# Side-chain changes in a minibinder designed against a tRNA methyltransferase

The target was tRNA (guanine(26)-N(2))-dimethyltransferase from Halobacterium salinarum.

Target sequence: MDVSEGGVTVSVPTASGGGEGAADDVFFNATQELNRDLTVATLAAFREREPRAASYLDAMTASGIRGVRAANAGWDVTMADVDADAVELATSNLARNGLDGEVVARDANSLLHDHDRVLDVVDIDPFGSPMPFADAAFANARNLVCVTATDTAPLCGAHFESGVRKYSATPRNTNYHAEMGLRILLGALARTAARYDVGVTPILSHVSDHYVRTYLELDHRATDANAAVEQVGHVYHCQQCLSRDHEYGLVAAPRAECPRCGGHQVLTAGPLWLGPAHEEAFAASVREQLTREMGEASQAFHLLQTIEGELHEPTHYDQHRLYSQWGEPAVGMAEFLDQLRDAGLRASRTHFGGTTFKTDGGLAEVEAAVL

Starting binder sequence: MKYKITMDLSSLDPREQRYFKRSVFRLVQEHKETVFGMQYDDDEEILTLYSTSSDIYDDVKMSAEFYDLDVILEEI

Predicted structure:
Amino acid sequence: MDVSEGGVTVSVPTASGGGEGAADDVFFNATQELNRDLTVATLAAFREREPRAASYLDAMTASGIRGVRAANAGWDVTMADVDADAVELATSNLARNGLDGEVVARDANSLLHDHDRVLDVVDIDPFGSPMPFADAAFANARNLVCVTATDTAPLCGAHFESGVRKYSATPRNTNYHAEMGLRILLGALARTAARYDVGVTPILSHVSDHYVRTYLELDHRATDANAAVEQVGHVYHCQQCLSRDHEYGLVAAPRAECPRCGGHQVLTAGPLWLGPAHEEAFAASVREQLTREMGEASQAFHLLQTIEGELHEPTHYDQHRLYSQWGEPAVGMAEFLDQLRDAGLRASRTHFGGTTFKTDGGLAEVEAAVL
Amino acid sequence: MKYKITMDLSSLDPREQRYFKRSVFRLVQEHKETVFGMQYDDDEEILTLYSTSSDIYDDVKMSAEFYDLDVILEEI
């Protein structure tokens, strides 16, 4: 069946076609159109800052939709899949759009190791965890690595033991679990890149119910790798009062008791990324690259504006959860944020949810500002 | 308190109107505790929301900005 998005038309396997892919999840997921729209806009913004970037690898191409859209945006694409039928389909999809590209039946890790610093942008979008491909990507990519993870339950600590195995970290299922997942992933990626003397900078990241997506600019210097590792640390989360703090460093310092409420159930999470997950100016540049041919452009616009204003604090709060705990009716989000700012706190919405916010204040200061 | 939120989509072509309505529908799902009506007038090409809270207005306005659409908030 045929699907059109972002100015291209592709053939996808029968019974796919924009429905929820839960049963099959067979490589074309219509709910991923936002991810693909954002990717095209991100690549356009990246090329403005790095005009020499030209080559793009779609490492797990399946139907070829990512590679076809990148080719349509003017990238020199290579599209890979281990499945010869996927390679045939992706080749056909390039041709039907009048586009050129190389499509190969290769394992992504093997392909990457044959192309030492030849591929400017490497896009790792597998089923589940991207970590099996991270070493080859960081050893061999030149300018940018784009990563999607769809194993959100392991990442956020809901499937704790799987998260520990896959990310060499301790994720915790907190009330900011979407951000926990993003920061666990970023921390694992930064540590993996560093063993190849590669420093990563997250220039854009976003989370949905179905995936975590991040774009990592690369610097090939040991000093930059050291600087990236210095952004890794731990979060300490009180299960009783929900207060939290953090510390940079690879050596954790677990809390015997919560400094706010005296409770003894303080979780340690990490190692994870405590630094910025995006650059404000880059997010604005991506927003300027959105086009009217993109079906999710207005949603992407909204998302990027929210990210542009999002504070870099490593955890967020949920306004409705706080008001529920206080036994008080919530006010509107705009009024709530104004109350925090009037009390001298920094405050922003976050993209993690409709009622989520960040502030440089702790829970006691938030309570004093709004109650 | 009740609010009426109105958007004139006549400046958009039919494909863009479909995209924008889809985006608004997702925002309505995120605000389903307060939004109690969503109507589209095919003849006038006007999209209308009814809500007990103005919170969704801020989100709709952000999405509408991509298309340079005005969003009108009225207390009713």

All structures and effects on binding reported here were computed, not measured.

## 1. Variant D55L, F66I

When D55L and F66I were made in the starting binder, the initial baseline, predicted binding fell sharply. Both lay in binder helix 2. Leucine lost the aspartate's hydrogen bond to the backbone of target M333. Isoleucine retained contact with target L290, A297, S298 and F301 but, unlike the phenyl ring, did not reach T291 or R292. Either loss could have been responsible, and neither change was kept.

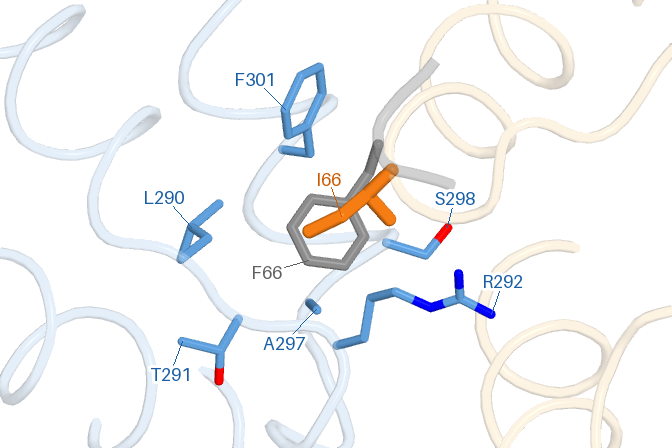
Binder change F66I beside target L290, T291, R292, A297, S298 and F301, with the old side chain gray, the new one orange and target residues blue. Only one of the repeated predictions is pictured each time, with dashes for its possible hydrogen bonds; the discussion ignores those that don't recur across predictions.

## 2. Variant R26K

Computed binding was essentially unaltered by R26K. In binder helix 1, lysine preserved the salt bridge to target E296 and the hydrogen bond to target Q299, losing only the packing against the latter. Either positive side chain apparently sufficed, and the baseline kept arginine.

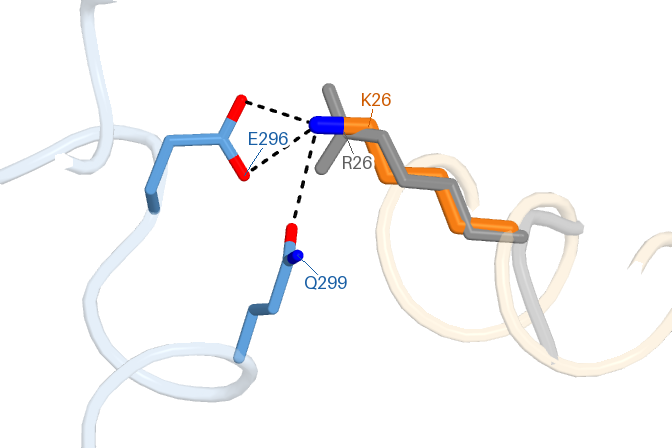
Binder change R26K with target E296 and Q299.

## 3. Variant E65D

According to the prediction, E65D left the binder about as good at holding the target. The helix 2 glutamate had rested against target F301 and hydrogen-bonded to target Q305, whereas the shorter aspartate only grazed F301. Those contacts therefore seemed dispensable. The change was not adopted.

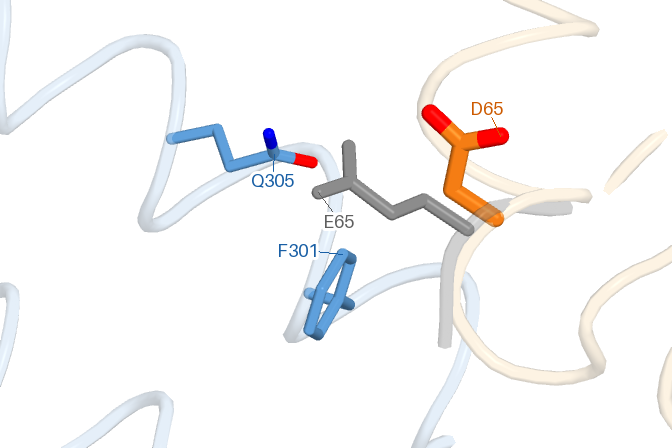
Binder change E65D with target F301 and Q305.

## 4. Variant Y19K, L49V, S63A, D68G

With Y19K, L49V, S63A and D68G introduced, predicted binding went down. Binder K19 gave up the tyrosine's packing against target M294 and formed salt bridges with target E33 and E296. Meanwhile, binder R22 lost its bonds to target E33 and G295, suggesting competition between neighboring positive charges, and binder S23 lost its hydrogen bond to target S298. Binder A63 touched the target only lightly, and V49 and G68 made no lasting contact. No single cause was isolated, and the baseline stood.

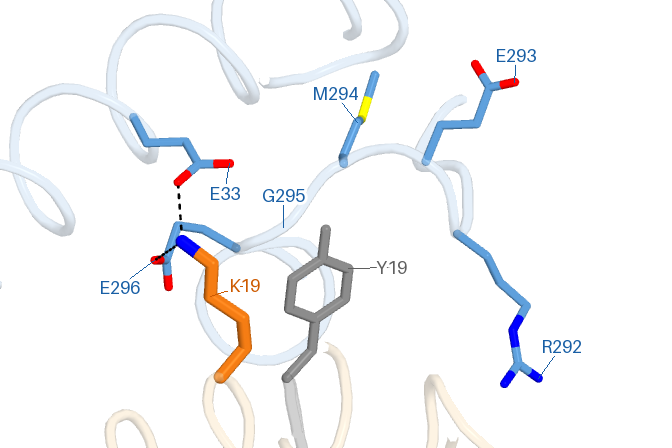
Binder change Y19K with target E33 and the stretch from R292 to E296.

## 5. Variant F66H

The computation for F66H gave much weaker binding. Phenylalanine had nestled among target L290, T291, R292, A297, S298 and F301, but the histidine variant could not be placed reliably, leaving its contacts unknown. A smaller, more polar ring plausibly suited this partly nonpolar site poorly. The baseline retained F66.

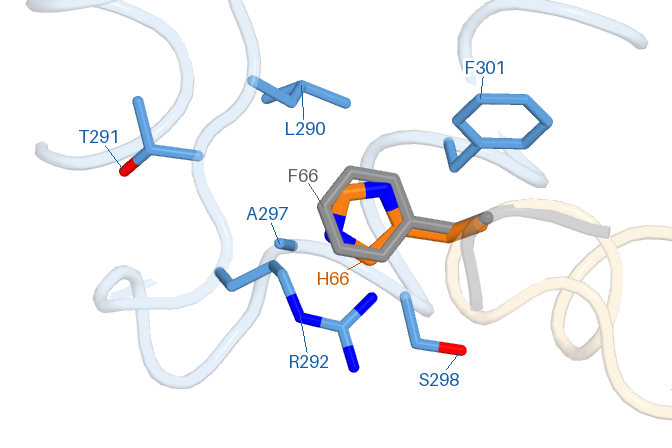
Binder change F66H with target L290, T291, R292, A297, S298 and F301.

## 6. Variant K21R, R26K, V28A, S63A

Together, K21R, R26K, V28A and S63A were predicted to make the binder better at holding the target. Binder positions 21 and 28, in helix 1, had no stable target contact before or after. Binder A63 lay against target S298 as serine had, while K26 lost the arginine's salt bridge and merely brushed target Q299. Binder S23 gained a hydrogen bond to the backbone of that glutamine, which may have helped, but the contacts did not clearly explain the gain. All four changes entered the baseline.

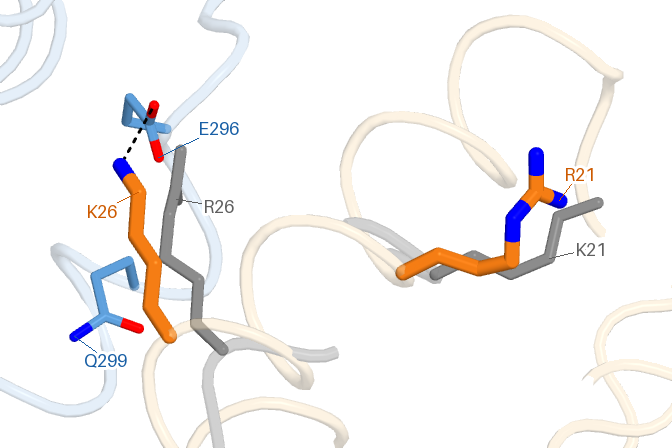
Binder changes R26K and K21R with target E296 and Q299.

## 7. Variant E65Y

Making E65Y in this binder sent predicted binding steeply down. Tyrosine still lay against target F301 but lost the hydrogen bond to target Q305. Since aspartate had shed that bond without cost, the ring's bulk was the likelier problem. Consistent with a wider disturbance, binder S23 lost its bond to target Q299, and binder M62 its contact with target T306. The change was discarded.

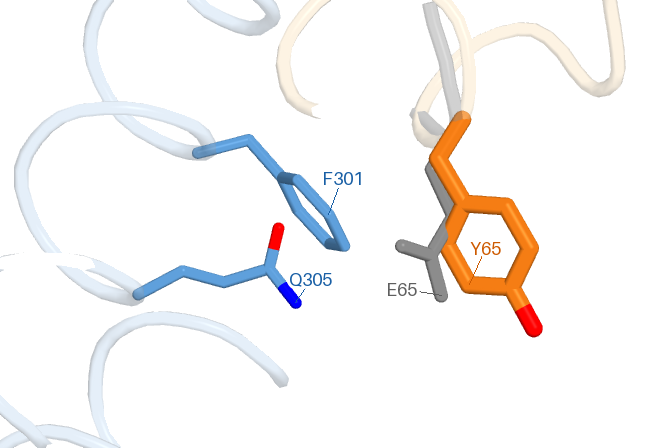
Binder change E65Y with target F301 and Q305.

## 8. Variant Y19S, S54T

Tighter binding was computed for Y19S with S54T. In binder helix 1, tyrosine had leaned on target G295, whereas the small serine hydrogen-bonded to its backbone. Binder position 54, in helix 2, made no steady contact in either form. Binder R15 and A63 gained hydrogen bonds to target E293 and S298, respectively, although other contacts lapsed, including the salt bridge from binder R22 to target E33. Both changes were carried forward, their separate contributions unresolved.

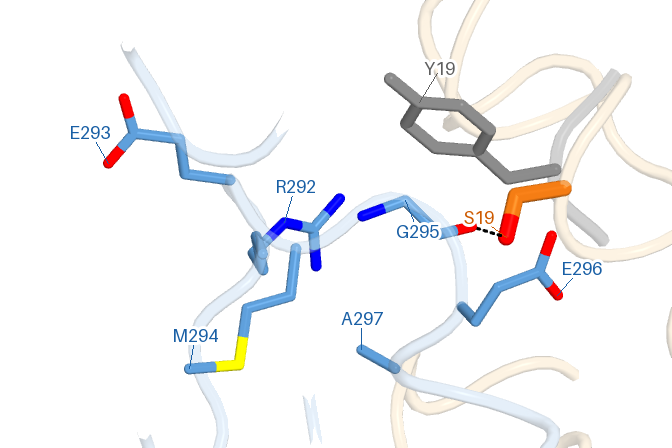
Binder change Y19S with target residues R292 to A297.

## 9. Variant S19Y

According to the prediction, the reversion S19Y made the binder neither clearly better nor worse at holding the target. Tyrosine exchanged the backbone hydrogen bond to target G295 for packing there and a hydrogen bond to target E33, which also regained its salt bridge with binder R22. The two arrangements appeared comparable, so serine alone could not be credited with the preceding gain. The baseline kept S19.

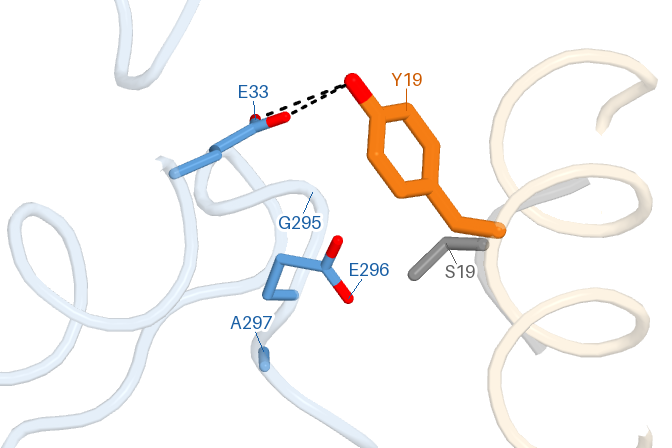
Binder change S19Y with target E33, G295, E296 and A297.

## 10. Variant M62V

When M62V was made, predicted binding stayed about level. Like methionine, valine in binder helix 2 sat against target H302 and Q305, and it also reached F301, while binder R15 and E65 each lost a hydrogen bond. A shorter nonpolar side chain seemed adequate here, but the baseline was unchanged.

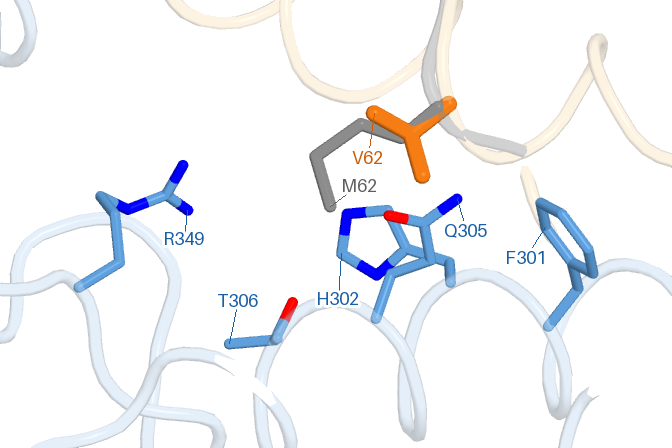
Binder change M62V with target F301, H302, Q305, T306 and R349.

## 11. Variant S23T

For S23T, the computed result was tighter binding. In the baseline, this helix 1 serine had simply rested against target S298 and Q299. Threonine preserved that packing and added hydrogen bonds to S298 and the Q299 backbone, although binder A63 lost its backbone bond to target S298. The extra methyl group may have held the hydroxyl in a favorable orientation. This variant became the baseline.

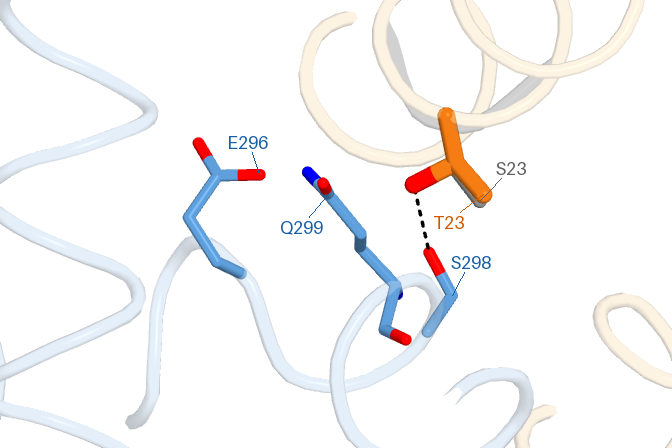
Binder change S23T with target E296, S298 and Q299.

## 12. Variant D59P, E65A

The pair D59P and E65A was predicted to make the binder far worse at holding the target. Binder D59 had formed a hydrogen bond with target H302 and a salt bridge with target R349. Proline made neither and, lacking an amide hydrogen, may also have distorted helix 2. Binder A65 scarcely reached target F301, and binder T23 lost its bond to target S298. The earlier tolerance of E65D pointed toward proline as the main cause, without proving it. Neither change was kept.

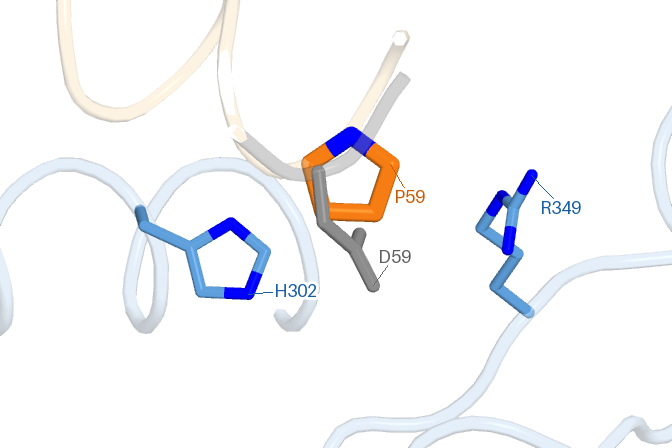
Binder change D59P with target H302 and R349.

## 13. Variant Y67E

With Y67E in the binder, predicted binding dropped markedly. The helix 2 tyrosine had packed against target R292 and S298, and glutamate replaced this with a salt bridge and a hydrogen bond, respectively. Binder T23 also lost both its hydrogen bonds to the target. The new polar contacts apparently could not repay these losses and the cost of stripping water from a charge. The baseline retained Y67.

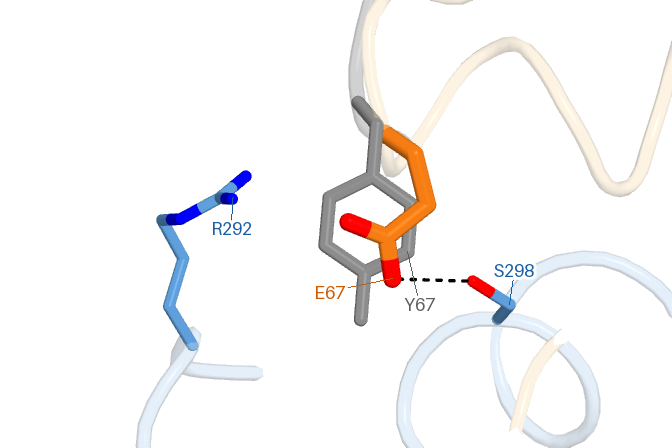
Binder change Y67E with target R292 and S298.

## 14. Variant T23V, F25A

Weaker binding was computed for T23V with F25A. Valine, shaped like threonine but lacking its hydroxyl, still touched target Q299 but lost the hydrogen bonds to it and to target S298. Binder position 25 had no persistent target contact, so the missing hydroxyl was the likelier cause, although an effect of F25A on the fold was not excluded. Both changes were discarded.

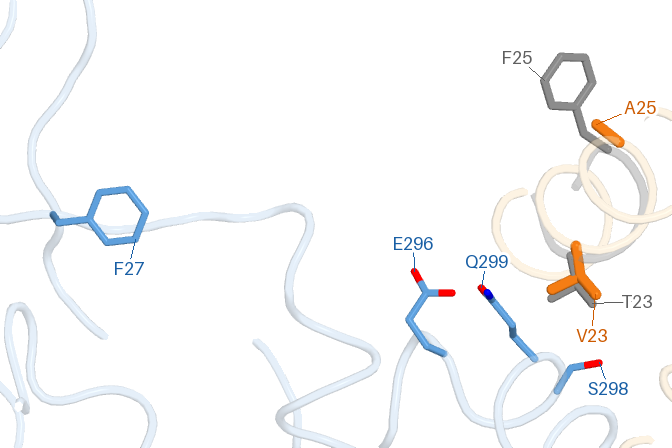
Binder changes T23V and F25A with target F27, E296, S298 and Q299.

## Final design and target preferences

The best design was variant 11, which carried Y19S, K21R, S23T, R26K, V28A, S54T and S63A. It was predicted to bind far better than the starting binder, with a confidently modelled interface.

Final binder sequence: MKYKITMDLSSLDPREQRSFRRTVFKLAQEHKETVFGMQYDDDEEILTLYSTSTDIYDDVKMAAEFYDLDVILEEI

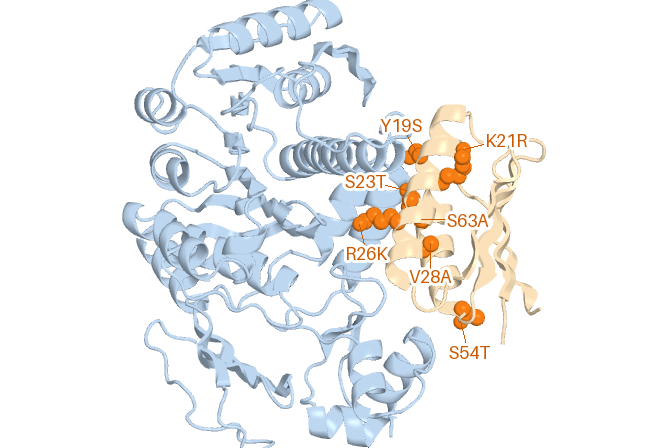
The final complex, with the target pale blue, the binder pale orange and side chains that differ from the start as orange spheres.

In binder helix 2, the predictions favored aromatic packing: phenylalanine at 66 against the target patch around L290, A297 and F301, and tyrosine at 67 against target R292 and S298. They also appeared to favor aspartates at binder positions 55, by target M333, and 59, by target H302 and R349, although neither was changed alone.

In binder helix 1, they favored threonine at 23, hydrogen-bonded to target S298 and Q299. Binder R15, E16, S19 and R22 added polar contacts along the target loop from R292 to E296. There was latitude for serine or tyrosine at binder position 19, arginine or lysine at 26 and, in helix 2, methionine or valine at 62 and either acidic residue at 65.

The predictions disfavored histidine at binder position 66, glutamate at 67 and a bulky tyrosine at 65. Less certainly, because other changes accompanied them, they also argued against isoleucine at 66, proline at 59, lysine at 19 and removal of the hydroxyl at 23.